# Swapping side chains on a minibinder for a CHAD domain protein

A bulky tryptophan stands out among the aliphatic and positively charged side chains on the helices of this binding site. The target is a CHAD domain-containing protein from Chromatiales, and its partner is a 76-residue helical minibinder.

Target sequence: MEPLTSSTLESLFNHGSRWLANLRRAKSARKRESVKALRQVILAARETAVYIRKLNDSDERDHDIERHLSLLWTEPGFCLEDLELKKLAKRCQIKGKHWADPGHYERSNIWQGKCWWN

Starting binder: MSKKSKEKLTRKEIIKQIFFRKQMIRILKLIIQYLEEIIDIEDDKKERKKLKKELKDKKKELKIRKKDLKDLKKKL

Predicted starting complex, target first:
């Protein structure tokens, strides 16, 4: 349990939901591009889960996969930024930066949730 | 490496597995959050229904993984 509590986590979650609700009142073209970008985030998350399982099973890093993960997180970050979803875009770009250089953080420190806080 | 040798995990291995399971749960929570956001703005009824089914399955998976993590923590 976080010392900053469930209300902080709820605020972060609801912020994304409120923004998307406002976009639904906007143009349908932006809705379609927003859905595409959000689907790309889900893809990046799924591929990250696959790699984390592989890493847990083998303890063997694969720099080619990590480079691919960096791109997978970075691409929707640019799309979200173009859609003026700056907070969500920044979160994707941080994950892209993480996978570009995971050795910047020790493995144990990174996996204790610091990479996933935002 | 066999299933029997993995069932007798050391304390260090249990801590490692707890860490990895926490990360998997965080990823699953993110997928659920983004599925909910897509469902909110998807105009196509057929696609929304498909996404809602996927969301329901992911939420059920999340409950299972949280229980598994809680059970693993008891082994410490």
């Amino acid at each position: 349990m976080e010392p900053l509590t469930s209300s902080t986590l709820e605020s972060l979650f609801n912020h994304g939901s409120r923004w998307l609700a406002n976009l639904r009142r906007a143009k349908s073209a932006r809705k379609r591009e927003s859905v595409k970008a959000l689907r790309q985030v889900i893809l990046a998350a799924r591929e990250t889960a696959v790699y984390i399982r592989k890493l847990n099973d083998s303890d063997e890093r694969d720099h080619d996969i990590e480079r691919h993960l960096s791109l997978l997180w970075t691409e929707p970050g640019f799309c979200l930024e173009d859609l003026e979803l700056k907070k969500l875009a920044k979160r994707c770009q941080i994950k892209g930066k993480h996978w570009a250089d995971p050795g910047h953080y020790e493995r144990s420190n990174i996996w204790q949730g610091k990479c996933w806080w935002n | 490496m066999s299933k029997k040798s993995k069932e007798k995990l050391t304390r260090k291995e249990i801590i490692k597995q707890i860490f990895f399971r926490k990360q998997m749960i965080r990823i699953l929570k993110l997928i659920i959050q983004y599925l909910e956001e897509i469902i909110d703005i998807e105009d196509d009824k057929k696609e929304r229904k498909k996404l809602k089914k996927e969301l329901k399955d992911k939420k059920k998976e999340l409950k299972i993984r949280k229980k598994d993590l809680k059970d693993l923590k008891k082994k410490l």

All structures and binding outcomes here are computed, and none has been tested experimentally. Each design makes one or two swaps in the parent, meaning the best binder so far.

Design 1. Is it true that the Q33L variant binds more poorly than the starting binder? Prediction: Yes, far more poorly. Neither glutamine nor leucine at this spot on the binder's first helix keeps steady contact with the target, so the contacts leave the loss unexplained.

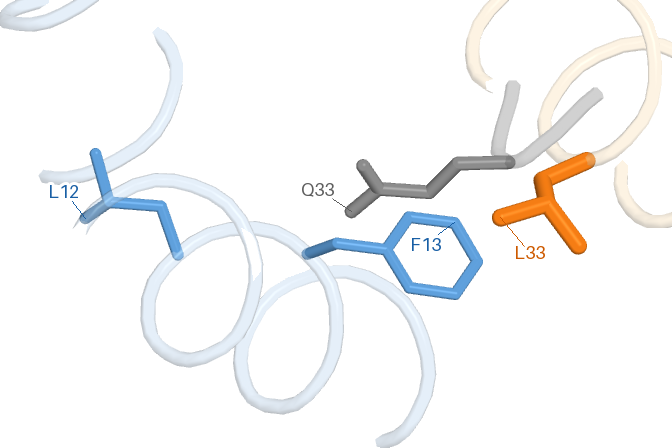
Q33L with target Leu12 and Phe13, showing the old side chain in gray, the new one in orange and target residues in blue. Only one of the repeated predictions is pictured each time, with dashes for its possible hydrogen bonds; some don't hold up in repeat predictions, and the text doesn't count them.

Design 2. Is complex formation favoured or disfavoured by K22E with I41L? Prediction: Favoured, and this becomes the parent. Binder position 22 has no steady partner before or after. Late in the first helix, Ile41 touches target Val35, while its leucine replacement also reaches target Lys31. The binder shifts, gaining contacts with target Arg53, Gly113 and Trp117 as its Met24 leaves target Ile52. Neither swap can be credited alone.

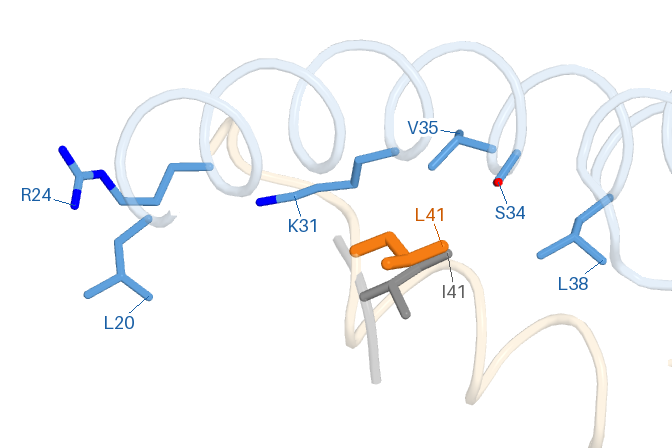
I41L with target Lys31, Ser34, Val35 and Leu38.

Design 3. How does F20L affect the favourability of binding? Prediction: It drops sharply. The binder's Phe20, on the first helix, rests against target Ile52, Arg53 and Asn56. Leucine loses Arg53, and the hydrogen bond from binder Gln17 to target Asn56 disappears, along with packing against target Trp117. The broad ring probably helps seat the helix.

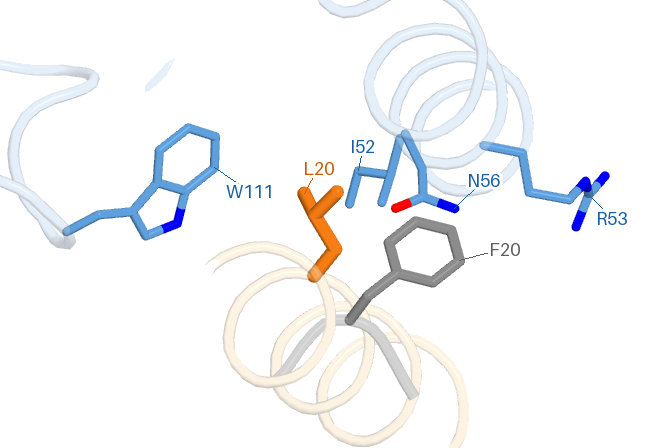
F20L with target Ile52, Arg53, Asn56 and Trp111.

Design 4. What consequence does I31G have for binding? Prediction: It becomes much weaker. In the parent's first helix, Ile31 covers target Ala45, but the variant finds no reliable placement. Glycine removes the packing side chain and tends to loosen helices, and either could matter.

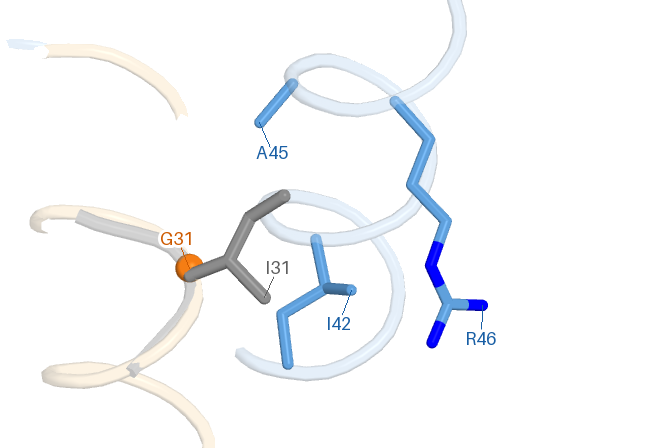
I31G laid onto the parent's pose, with target Ile42, Ala45 and Arg46.

Design 5. Does a variant with Q17L and F20K bind more poorly than the parent? Prediction: Yes, by a wide margin. Binder Gln17 hydrogen-bonds to target Asn56, which binder Phe20 also touches. Leucine cannot make that bond, and lysine brings positive charge toward target Arg53. Either might explain why no convincing complex emerges.

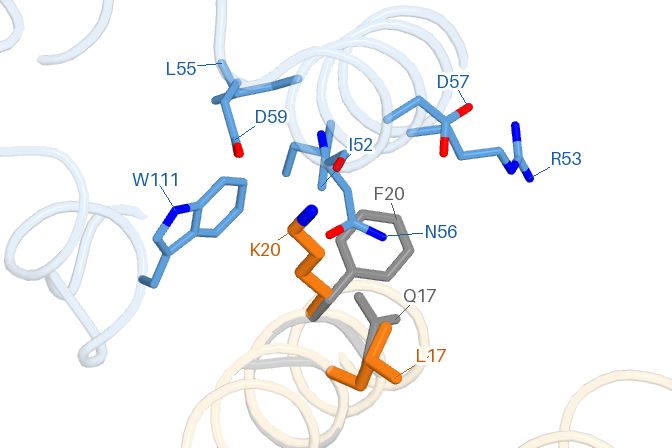
Q17L and F20K laid onto the parent's pose, with target Ile52, Arg53 and Asn56.

Design 6. Does I27M favour or disfavour the complex? Prediction: It strongly disfavours it. Both side chains, midway along the first helix, touch target Ala45, Thr48, Ala49 and Trp117, so the contacts offer no explanation. Perhaps compact, branched isoleucine fits these residues better than a longer chain.

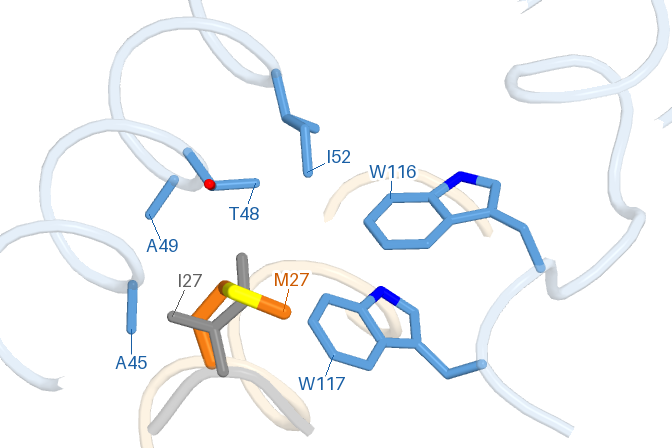
I27M with target Ala45, Thr48, Ala49 and Trp117.

Design 7. What happens to the favourability of binding with L41R? Prediction: It goes down. Arginine keeps leucine's contact with target Val35 but loses target Lys31. The binder also shifts, trading several contacts elsewhere. A nonpolar side chain may suit this spot better, since it can lie along the lysine without bringing a charge.

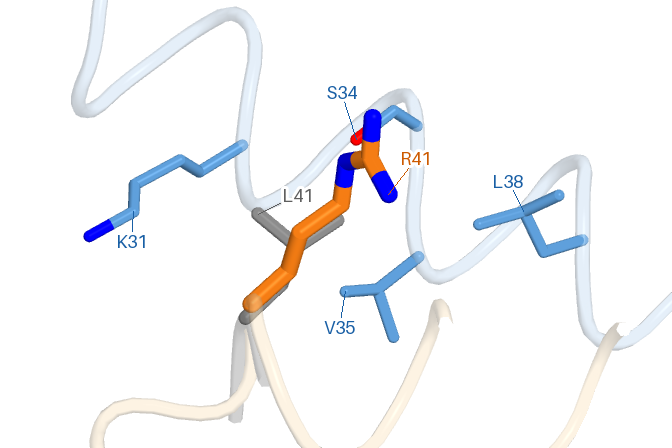
L41R with target Lys31, Ser34, Val35 and Leu38.

Design 8. What do L35I and E54Q together do to binding? Prediction: They weaken it greatly. Binder Leu35 meets target Ile42, while Glu54, on the binder's second helix, forms a salt bridge with target Arg46. The variant's placement is uncertain, and the altered branching, the missing charge or both could be responsible.

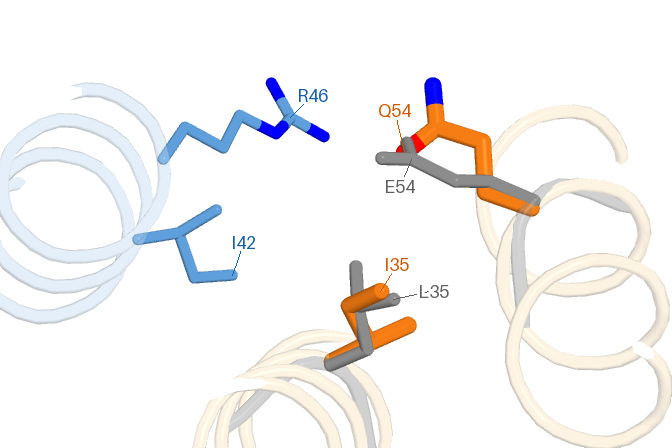
L35I and E54Q laid onto the parent's pose, with target Ile42 and Arg46.

Design 9. Would a colleague be right that F20L with I38F binds more poorly than the parent? Prediction: Yes, much more poorly. Binder Ile38 normally sits against target Leu38 and Arg39, and binder Phe20 against the patch around target Ile52. This variant has no dependable pose. F20L is already damaging alone, so the effect of I38F remains unknown.

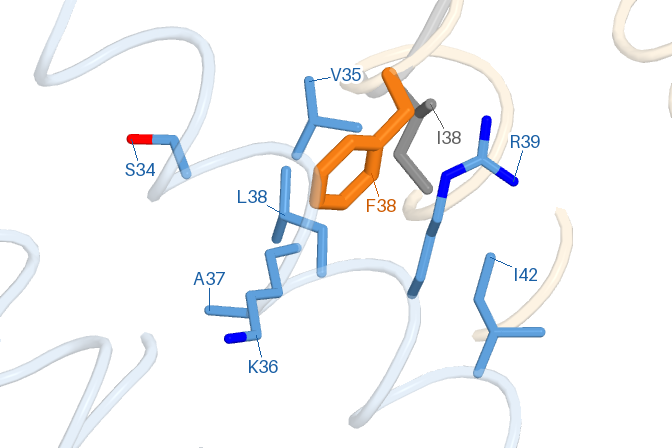
I38F laid onto the parent's pose, with target Val35, Leu38 and Arg39.

Design 10. Is complex formation helped or hindered by Y34F? Prediction: Hindered. Either ring at this first-helix position contacts target Leu38, Val41, Ile42 and Leu88. Elsewhere, binder Phe20 loses target Arg53 and binder Met24 regains target Ile52. The swap removes only a hydroxyl, suggesting that this polar group adds something beyond ring packing.

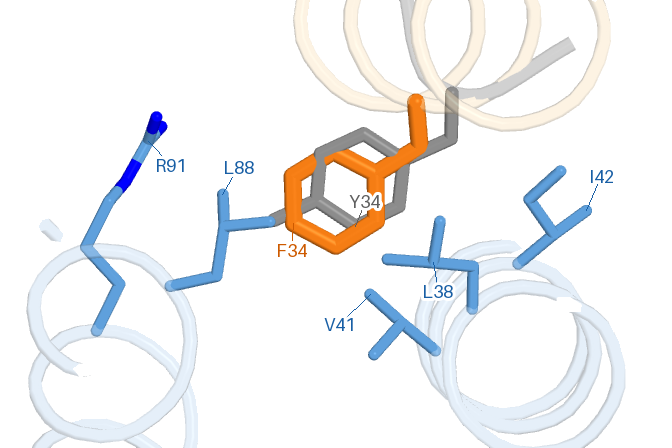
Y34F with target Leu38, Val41, Ile42 and Leu88.

Design 11. How does the favourability of binding respond to M24Y? Prediction: It falls steeply. Met24, on the binder's first helix, lies against target Ala49. With tyrosine the binder cannot be placed reliably, possibly because a rigid ring needs more room than flexible methionine.

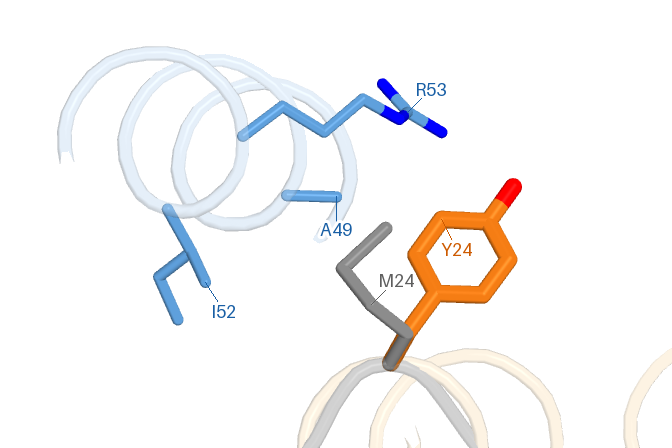
M24Y laid onto the parent's pose, with target Ala49, Ile52 and Arg53.

Design 12. What consequence does L30I have for binding? Prediction: It becomes stronger, and the swap is carried forward. Leu30, on the binder's first helix, only grazes target Val41, Ala45 and Lys95. Isoleucine settles against target Trp73 and Trp117, and binder Arg26 picks up target Cys115. Moving the branch closer to the backbone seems to improve the fit to the tryptophans without adding bulk.

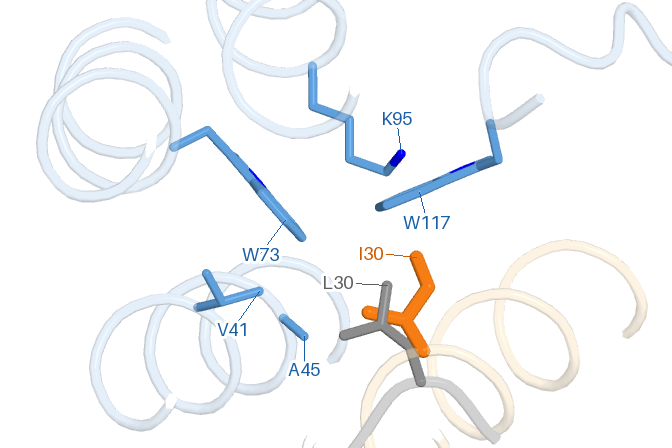
L30I with target Val41, Ala45, Trp73, Lys95 and Trp117.

Design 13. Is binding poorer than the parent's with L35Q and L41E? Prediction: Yes, far poorer. These binder leucines cover target Ile42 and Val35 respectively, and without them no clear binding arrangement appears. Polar side chains probably suit those greasy partners badly, though the two swaps cannot be separated.

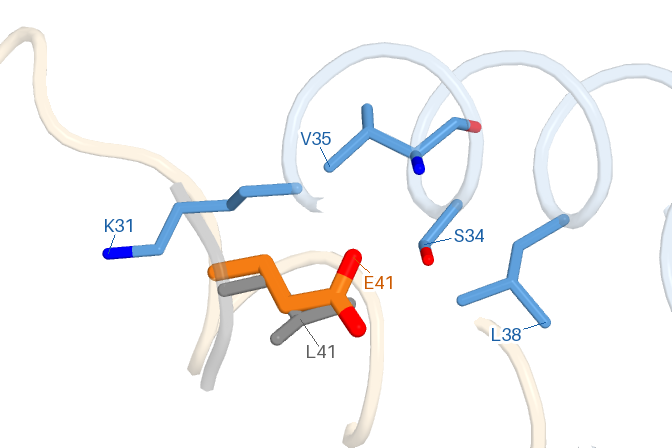
L41E laid onto the parent's pose, with target Lys31, Val35 and Leu38.

Design 14. Do Q23Y and D43Y favour or disfavour the complex? Prediction: They disfavour it heavily. Binder Gln23 touches target Ile52 and hydrogen-bonds to target Trp117, while Asp43, in the binder's loop, pairs with target Lys31. Two tyrosines add bulk and remove that salt bridge, which may be why the variant has no trustworthy pose.

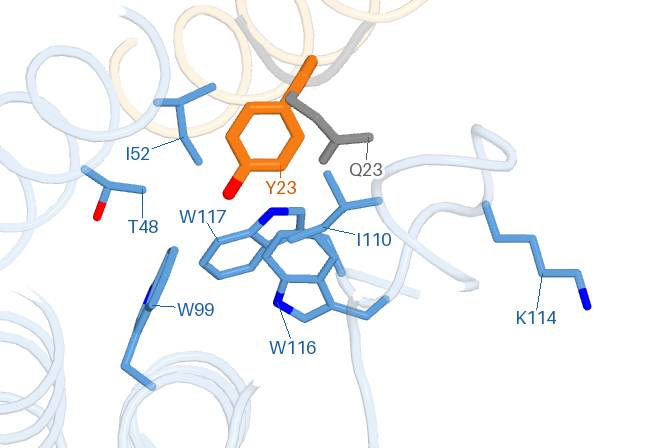
Q23Y with target Thr48, Ile52 and Trp117.

Design 15. How is the favourability of binding affected by I27W? Prediction: It goes far down. The parent's Ile27 nestles among target Ala45, Thr48, Ala49 and Trp117, whereas the variant lacks a well-defined placement. Together with the methionine result, this suggests a space that needs a compact side chain.

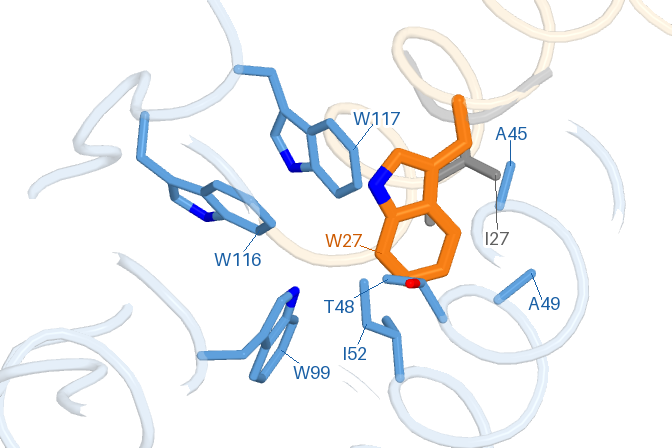
I27W laid onto the parent's pose, with target Ala45, Thr48, Ala49 and Trp117.

Design 16. What does R26D do to binding? Prediction: It strengthens it, giving a new parent. Arg26, on the binder's first helix, leans on target Cys115. Aspartate instead forms salt bridges with target Arg91 and Lys95, so matching their charge is the likely benefit. Binder Ile30 gains target Arg91, and binder Gln33 now touches target Leu88 and hydrogen-bonds to that same arginine. Binder Ile27 and Ile30 both give up target Trp117.

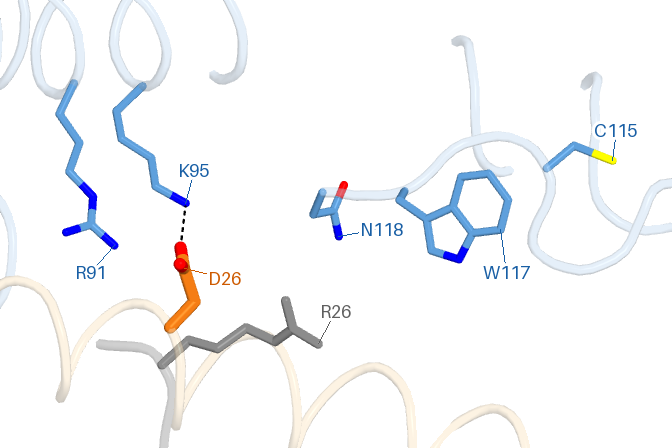
R26D with target Arg91, Lys95, Cys115 and Trp117.

Design 17. Is it true that E22F with D43H binds more poorly than the parent? Prediction: No, binding is comparable, and the parent stays. Binder Glu22 only brushes target Lys114, whereas phenylalanine meets target Trp116, as do binder Ile18 and Phe19. In the loop, histidine replaces the salt bridge to target Lys31 with a hydrogen bond. Binder Lys73 gains a hydrogen bond to the backbone of target Trp117, while binder Ile27 loses target Ala49. The gains and losses may cancel.

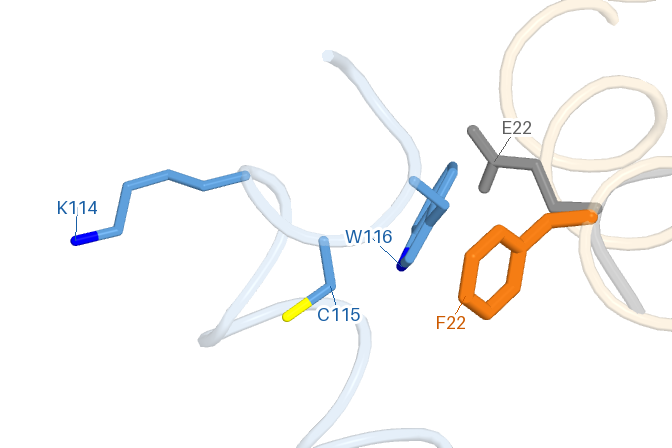
E22F with target Lys114, Cys115 and Trp116.

The best overall is design 16, which carries K22E, R26D, L30I and I41L. It is predicted to bind far better than the starting binder, with a confidently modelled interface.

Final binder: MSKKSKEKLTRKEIIKQIFFREQMIDILKIIIQYLEEIIDLEDDKKERKKLKKELKDKKKELKIRKKDLKDLKKKL

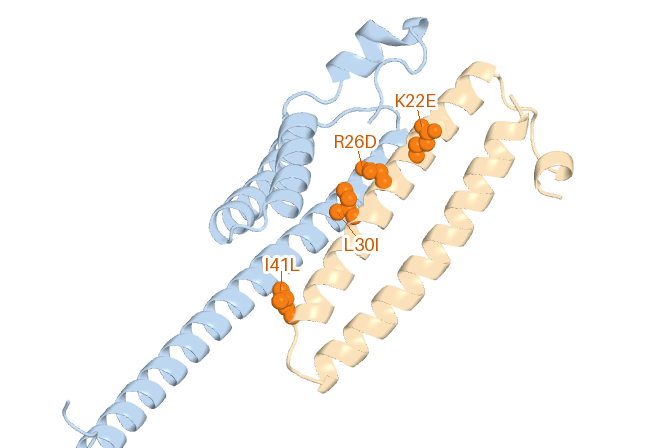
The final complex, with the target pale blue, the binder pale orange and the side chains changed by K22E, R26D, L30I and I41L as orange spheres.

For this target, the predictions favour a closely fitted hydrophobic stripe along the binder's first helix. That means aromatic Phe20 and flexible Met24 near target Ile52, branched Ile27 and Ile31 over target Ala45, and Ile30 against target Trp73. Binder Leu35, Ile38 and Leu41 continue the stripe. Binder Tyr34 is favoured with its hydroxyl, and in the final model it hydrogen-bonds to the backbone of target Leu88.

Around the stripe, the models favour acids facing the target's positive charges, most clearly binder Asp26 beside target Arg91 and Lys95. Acids in the loop and second helix pair with target Lys31, Arg39 and Arg46, although no design isolates their value, and binder Gln17 and Gln33 supply hydrogen bonds. The predictions argue against shrinking binder positions 20 or 31, enlarging 24 or 27, charging 41 or putting leucine at 33.